A minibinder against bacterial aspartate 1-decarboxylase

The binder covers a patch of strands and loops on bacterial aspartate 1-decarboxylase, where a glycine-rich loop and small hydrophobic side chains lie among polar and charged groups.

Target sequence: MLTSKIHRATVTQADLHYVGSVTIDEDLLDAAGLLPGEQVHIVDIDNGARLVTYTIPGPRGSGIIGINGAAARLVHVGDLVIIIGYGQMEDAEARSFRPRIVHVDRGNRVTGLGHDPAEAPDPVVPGAEDLLRGDERHVPA

Starting binder, 79 residues: SNSYYSFAERLIMLIEWLREFYAGLPKEIFLSNVRKLFKLIEFMTEEERKELRERIKKEQGDDVLELYDEYMKEWEASR

Structure prediction before any mutation:
Amino acid sequence: MLTSKIHRATVTQADLHYVGSVTIDEDLLDAAGLLPGEQVHIVDIDNGARLVTYTIPGPRGSGIIGINGAAARLVHVGDLVIIIGYGQMEDAEARSFRPRIVHVDRGNRVTGLGHDPAEAPDPVVPGAEDLLRGDERHVPA
Amino acid sequence: SNSYYSFAERLIMLIEWLREFYAGLPKEIFLSNVRKLFKLIEFMTEEERKELRERIKKEQGDDVLELYDEYMKEWEASR
């Protein structure tokens, strides 16, 4: 079951010589409901590459998206990627489950949170609008 | 849990992370990866680039500042 997505994030580092993983700004992990060490799939929008790896936390607020290991042959700094989390759940739970879809700007700052993989971003970032900025278009201001 | 940083502040944080990540390796490896990171400058506004240069000059040393100025000169010439 799809549990979360970070949609159209920008790769900030690609390092061939490090252990296979993806470093993700911990603010993005929180927004997506992803834990450190969780398996994710990454799709590179710019070239179509697809890889499977695990998350490690990066500095909060940095916007880091670091592709580590052999996958760095396929992914370059500046590429747009989709980071996809999956999970198992009981059928009854799955029927009511709404995935977290995180939309970001060019600097990987959260700009919206949605629950439909095909939908435009939700302009409100729940519980974090003051801390993540009052930059959601339809948040009052 | 959440903090707000300008785009320039975020790039400074990424440079610092690269410095830690490549600590103990030849300096050229760090600088090579900072140059790759500078691709993101192309997505910044002119104000953000000005702020970034000021922060690099203040916080990151002459080698990173020279690399930034060299990158910007090449990028400006190519666009």
């Amino acid at each position: 079951m799809l549990t979360s997505k970070i949609h159209r994030a920008t790769v900030t580092q690609a390092d061939l010589h490090y252990v296979g993983s993806v470093t993700i700004d911990e603010d993005l992990l929180d927004a997506a409901g992803l834990l450190p060490g969780e398996q994710v799939h990454i799709v590179d929008i710019d070239n179509g590459a697809r890889l499977v790896t695990y998350t490690i936390p990066g500095p909060r607020g940095s916007g880091i998206i670091g592709i580590n290991g052999a996958a760095a042959r396929l992914v370059h700094v500046g590429d747009l990627v989709i980071i996809i989390g999956y999970g198992q759940m009981e059928d009854a739970e799955a029927r009511s489950f709404r995935p977290r879809i995180v939309h970001v700007d060019r600097g990987n700052r959260v700009t919206g949170l949605g629950h439909d993989p095909a939908e435009a971003p939700d302009p409100v970032v729940p519980g974090a609008e003051d801390l993540l900025r009052g930059d959601e278009r339809h948040v009052p201001a | 849990s959440n903090s707000y940083y300008s785009f320039a502040e975020r790039l400074i944080m990424l440079i610092e992370w690269l410095r830690e990540f490549y600590a103990g390796l030849p300096k050229e490896i760090f600088l090579s990866n900072v140059r790759k990171l500078f691709k993101l400058i192309e997505f910044m506004t002119e104000e953000e680039r000005k702020e970034l240069r000021e922060r690099i000059k203040k916080e990151q040393g002459d080698d990173v500042l020279e690399l930034y100025d060299e990158y910007m000169k090449e990028w400006e010439a190519s666009r």

The binder's first helix runs from the target's Arg106–Arg109 loop, across Gly61, Ser62 and Ile64, to Asp15 and Tyr18. Its second helix rests on target Thr12, Val77 and Arg106. All structures and changes in binding described here are computed predictions, not laboratory measurements. Each variant is made from the best design so far, the incumbent, and compared with it.

1. F21H puts histidine in place of a first-helix phenylalanine that lies against target Asp15 and Tyr18. The variant is predicted to bind more weakly than the starting design. It has no reliable placement on the target, so contacts cannot explain the loss.

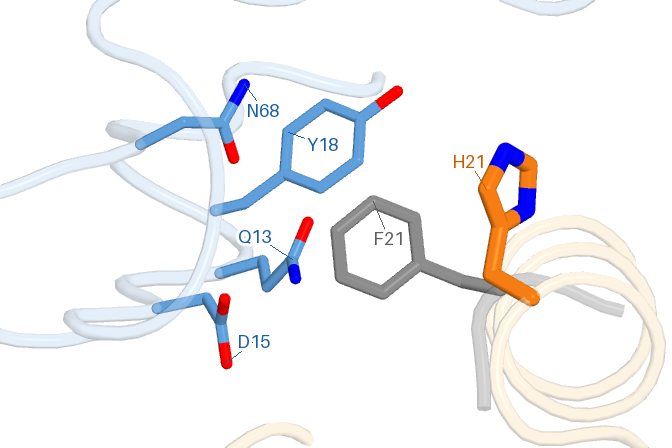
F21H is laid onto the earlier pose, with the old side chain gray, the new one orange, and target Gln13, Asp15, Tyr18 and Asn68 blue. Only one of the repeated predictions is pictured each time, with dashes for its possible hydrogen bonds; the description keeps to bonds found in a majority of the models.

2. F43S removes a second-helix ring that leans on target Arg106. Predicted binding is weaker, and the pose is uncertain. Serine is probably too small and polar to cover the arginine as a ring does.

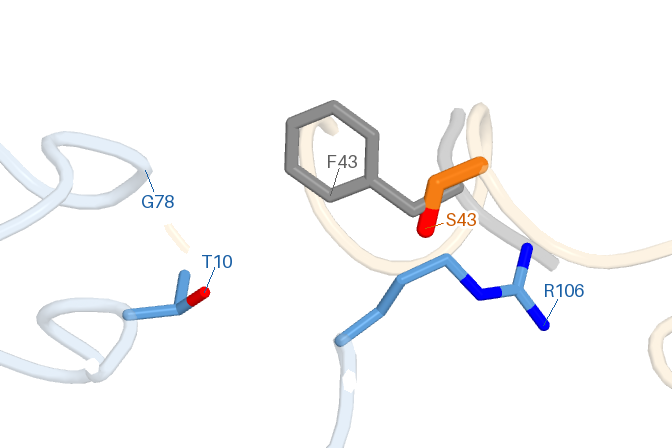
F43S is overlaid on the earlier pose beside target Thr10, Gly78 and Arg106.

3. M13A shortens the first-helix methionine that rests on target Gly61 and Ser62. This variant is expected to bind more weakly. No dependable complex emerges, but glycine leaves the loop's backbone exposed, and alanine may lack the reach to cover it.

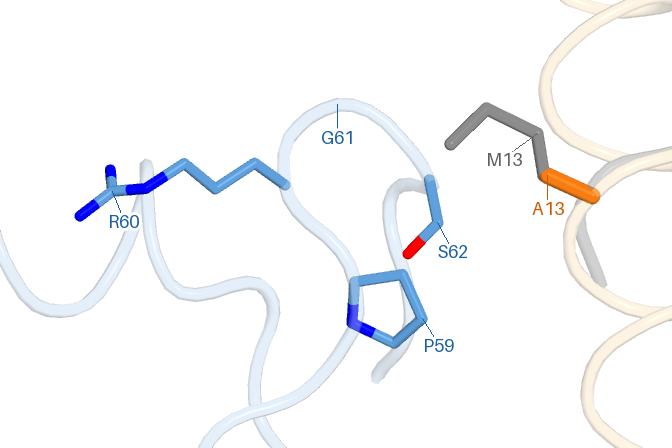
M13A is shown in the earlier pose against target Pro59 through Ser62.

4. M13A is paired with K39L, changing both the methionine over target Gly61 and Ser62 and a second-helix lysine touching target Val77. The pair is predicted to bind more weakly, with no settled orientation. Since M13A loses ground alone, the leucine's own effect is unknown.

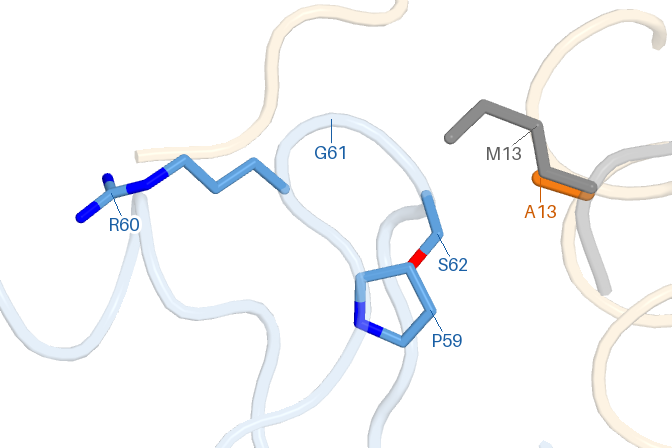
M13A from the double variant is laid onto the earlier pose near target Pro59 through Ser62.

5. M13N offers target Gly61 and Ser62 an amide in place of methionine. The prediction is again for weaker binding, without a trustworthy pose. Alanine and asparagine are both shorter and less hydrophobic than methionine, which suggests that this loop favors a long nonpolar partner.

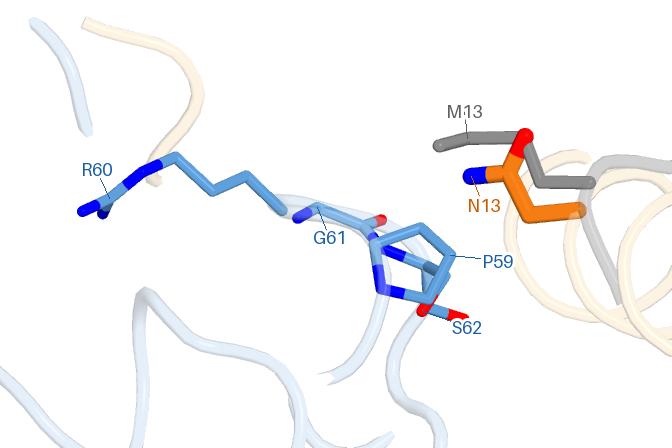
M13N is overlaid on the earlier pose alongside target Pro59 through Ser62.

6. L14G and K36I alter a first-helix leucine nestled against target Thr12, Ser62 and Ile64, and a second-helix lysine that just grazes target Val77. Together they are predicted to bind more weakly, and the new contacts are unresolved. Glycine would remove hydrophobic packing and could loosen the helix, though neither substitution is tested alone.

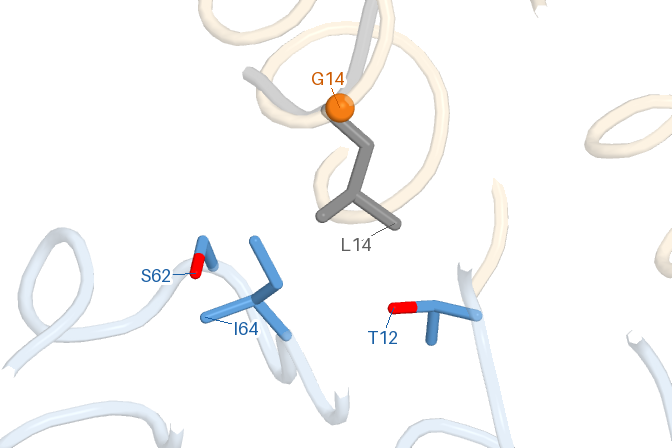
L14G is shown in the earlier pose with target Thr12, Ser62 and Ile64.

7. W17L replaces the first-helix tryptophan spanning target Gln13, Pro59 and Ile64. Modelled binding weakens, and the binder cannot be placed reliably. Leucine is still hydrophobic, so the missing feature may be a flat aromatic face, a common partner for proline.

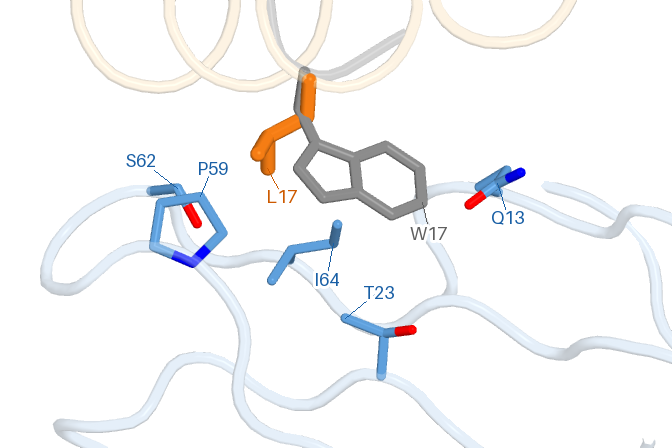
W17L is laid onto the earlier pose among target Gln13, Thr23, Pro59 and Ile64.

8. R10L changes a first-helix arginine that lies along target Gly61, Ser62 and Arg109 and hydrogen-bonds to the backbone of target Gly107. The variant is predicted to bind more weakly, and its pose is doubtful. Losing that hydrogen bond may cost more than is gained by removing a positive charge near Arg109.

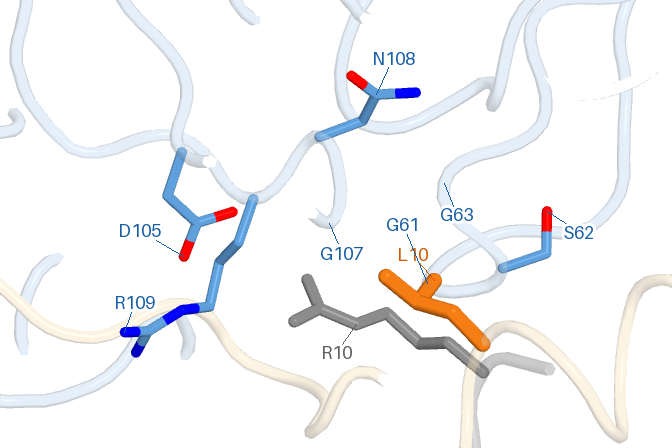
R10L is overlaid on the earlier pose near target Gly61, Ser62, Gly107 and Arg109.

9. K36Q neutralizes the second-helix lysine at the fringe of target Val77. Weaker binding is predicted, so the starting design remains the incumbent. There is no firm pose, and the lysine's marginal contact does not explain the result.

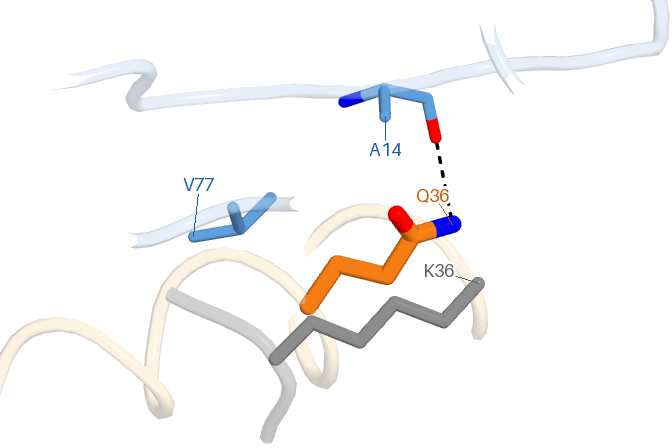
K36Q is shown with target Ala14 and Val77.

10. Y5F removes the hydroxyl from a binder loop tyrosine resting on target Gly61, while F21K exchanges the ring beside target Asp15 and Tyr18 for lysine. This variant is predicted to bind far more tightly and becomes the incumbent. Binder Phe5 keeps the Gly61 contact, and binder Lys21 forms a salt bridge with Asp15 while still lying against Tyr18. Giving the carboxylate a positive partner is a plausible source of the gain, but the two substitutions arrive together and their shares are unknown.

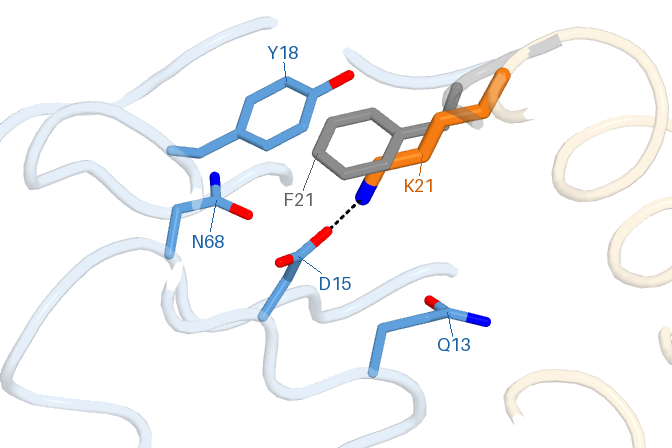
F21K is shown with target Gln13, Asp15, Tyr18 and Asn68.

11. K36R keeps the positive charge but enlarges the side chain that brushes target Val77. Predicted binding is far weaker than the new incumbent's, with no credible pose. Contacts again offer no explanation, although charge alone seems insufficient here, since both glutamine and arginine fare worse than lysine.

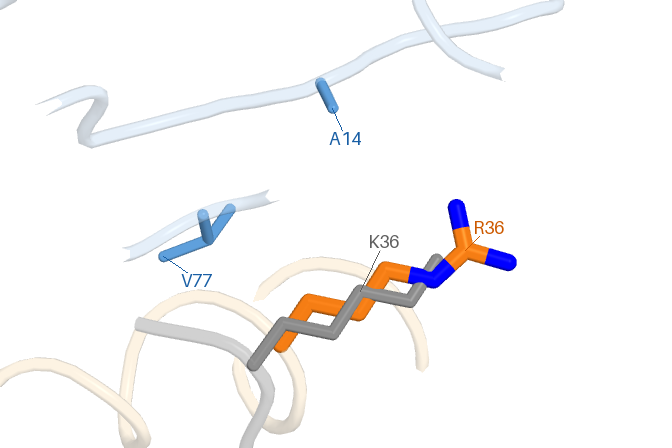
K36R appears beside target Ala14 and Val77.

12. F7N places an amide early in the first helix, where phenylalanine covers target Arg106 and Gly107 in the starting complex. The variant is predicted to bind more tightly, and F7N is carried forward. Binder Asn7 hydrogen-bonds to target Arg109, and binder Arg10 recovers its bond to the Gly107 backbone. Farther along, binder Lys21 gains hydrogen bonds to target Asn68 and, through backbone, to target Tyr18. A smaller polar residue may let the whole helix seat better.

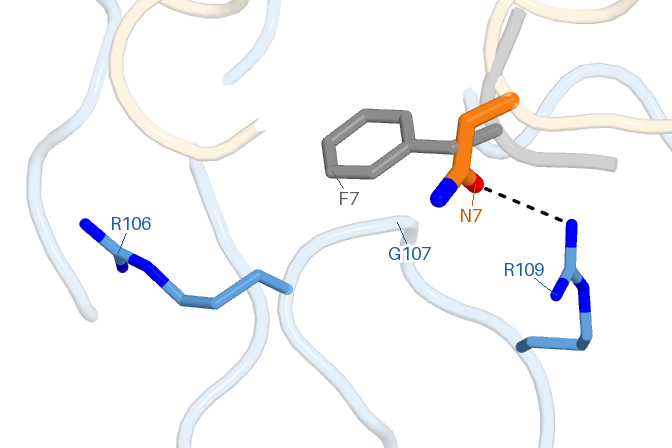
F7N is shown next to target Arg106, Gly107 and Arg109.

13. R10Y replaces the arginine that now hydrogen-bonds to the backbones of target Gly61 and Gly107. Computed binding is much weaker, and no clear pose remains. Like leucine, tyrosine probably cannot bridge these loops as a guanidinium group does.

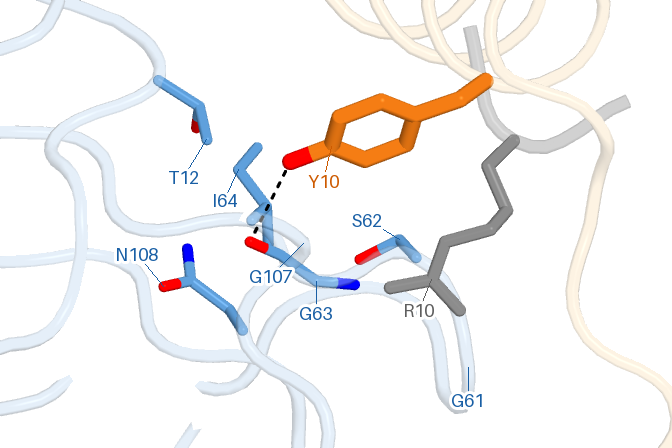
R10Y is shown with target Gly61, Ser62, Ile64 and Gly107.

14. M13A trims the methionine over target Gly61 and Ser62, this time in the current incumbent. The variant is predicted to bind far more weakly. Alanine still touches Ser62 but no longer reaches Gly61, and binder Lys21 loses its hydrogen bonds to target Gln13 and Asn68. The methionine may therefore help position the helix for contacts two turns away.

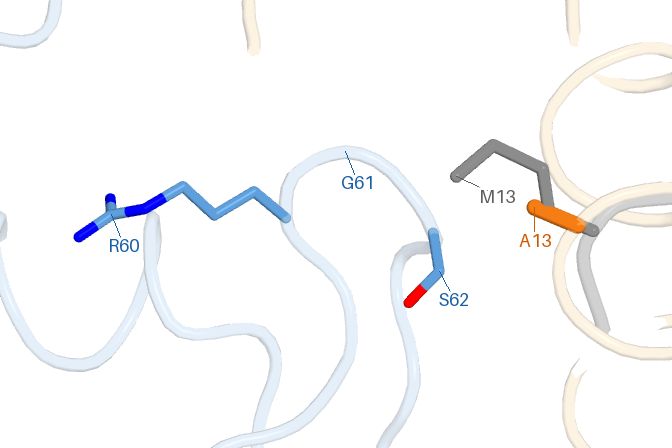
M13A appears against target Arg60, Gly61 and Ser62.

15. W17Y exchanges the tryptophan, now touching target Gln13, Thr23, Pro59 and Ile64, for a smaller aromatic residue. Tighter binding is predicted, making this variant the incumbent. Tyrosine retains only the packing against Pro59 and Ile64, so contacts alone do not explain the gain. Taken with W17L, the result suggests that a ring matters and that the smaller one fits more comfortably.

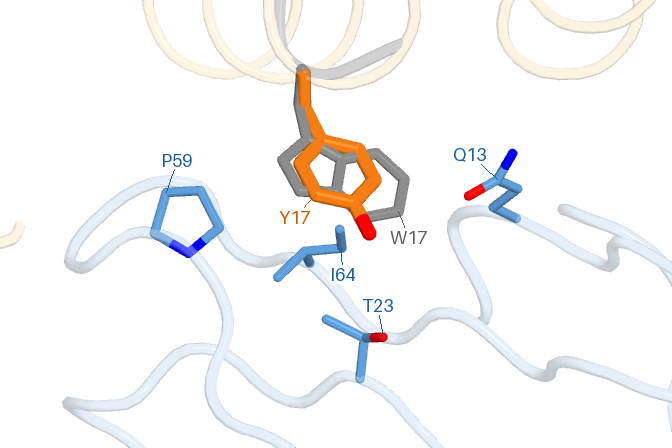
W17Y is shown with the old binder laid onto the new pose, among target Gln13, Thr23, Pro59 and Ile64.

16. N7K changes the asparagine that now only skims target Gly107 and Arg109, and F43L changes the ring against target Gly78 and Arg106. The combination is expected to bind far more weakly, and its placement is uncertain. Lysine could be repelled by the loop's arginines, or leucine could pack less well than a ring; this variant cannot separate the two.

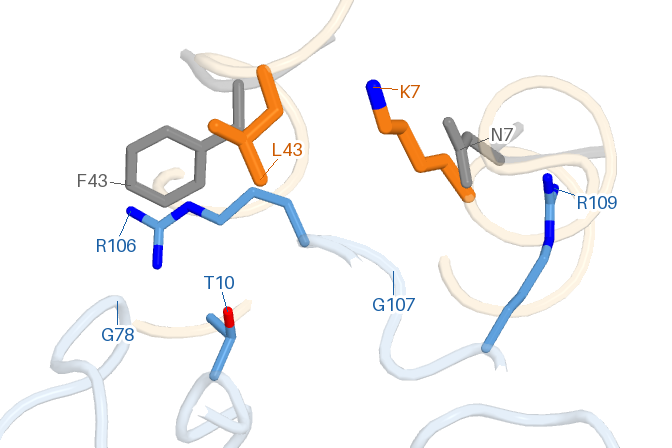
F43L and N7K are overlaid on the earlier pose near target Gly78, Arg106, Gly107 and Arg109.

17. K21M puts an uncharged chain in place of the lysine that pairs with target Asp15, hydrogen-bonds to target Gln13 and Asn68, and lies on target Tyr18. Predicted binding weakens greatly, leaving no reliable pose. Methionine has similar reach but no ammonium group. As with phenylalanine and histidine here, the likely shortfall is the lack of a dependable positive charge.

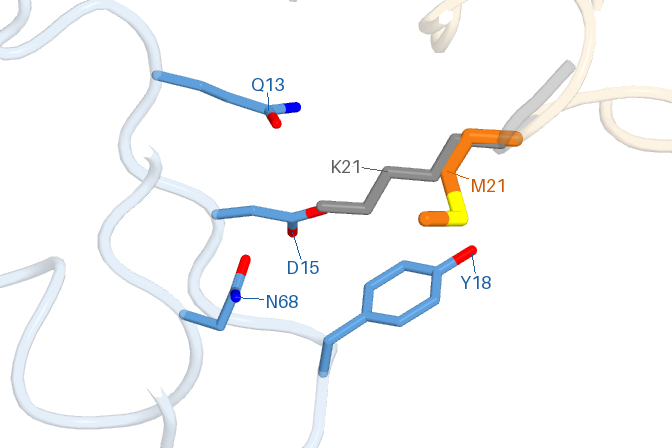
K21M is laid onto the earlier pose with target Gln13, Asp15, Tyr18 and Asn68.

18. F43G removes the side chain covering target Gly78 and Arg106. The variant is predicted to bind much more weakly, and its contacts cannot be assigned. As with serine, loss of the ring's packing is a likely cause, and glycine may also destabilize the second helix.

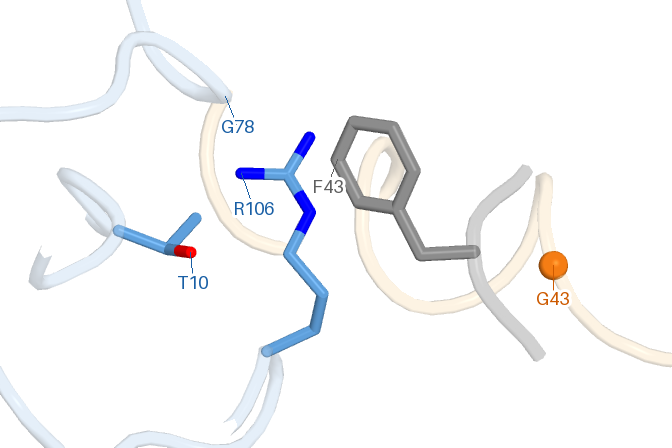
F43G is overlaid on the earlier pose beside target Thr10, Gly78 and Arg106.

The best design is variant 15, which carries Y5F, F7N, W17Y and F21K. Its interface is modelled with confidence, and it is predicted to bind far more tightly than the starting design.

Final binder: SNSYFSNAERLIMLIEYLREKYAGLPKEIFLSNVRKLFKLIEFMTEEERKELRERIKKEQGDDVLELYDEYMKEWEASR

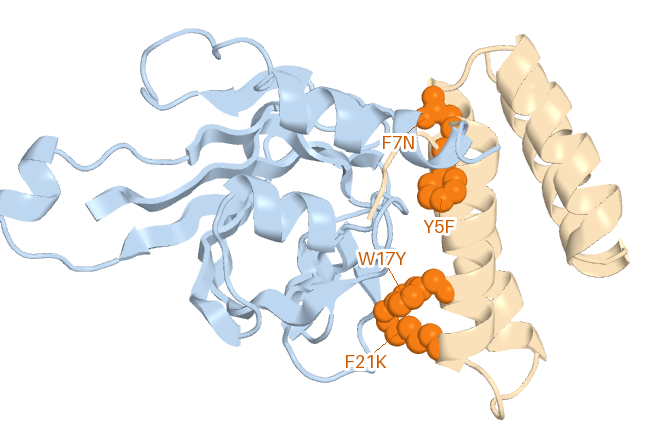
The final complex shows the target in pale blue and the binder in pale orange, with orange spheres for the side chains changed by Y5F, F7N, W17Y and F21K.

The predictions favor a first helix with polar anchors flanking a nonpolar middle. At one end, binder Lys21 supplies a positive charge to target Asp15 and hydrogen bonds to Gln13 and Asn68, while binder Tyr22, never varied, also bonds to Gln13 and Asp15. At the other, binder Arg10 links the backbones of target Gly61 and Gly107, despite the nearby charge of Arg109. Between them, binder position 13 calls for a long nonpolar chain over target Gly61 and Ser62, and position 17 for an aromatic ring, preferably tyrosine, against target Pro59 and Ile64. Binder Leu14 and Leu40 add packing around target Thr12, though neither is tested alone.

Facing the target's arginine-bearing loop, the predictions favor a small polar residue at binder position 7 and phenylalanine at 43. They disfavor shortening binder Met13, stripping the rings from 17 or 43, removing the charged groups at 10 or 21 and, for reasons the contacts do not reveal, replacing binder Lys36.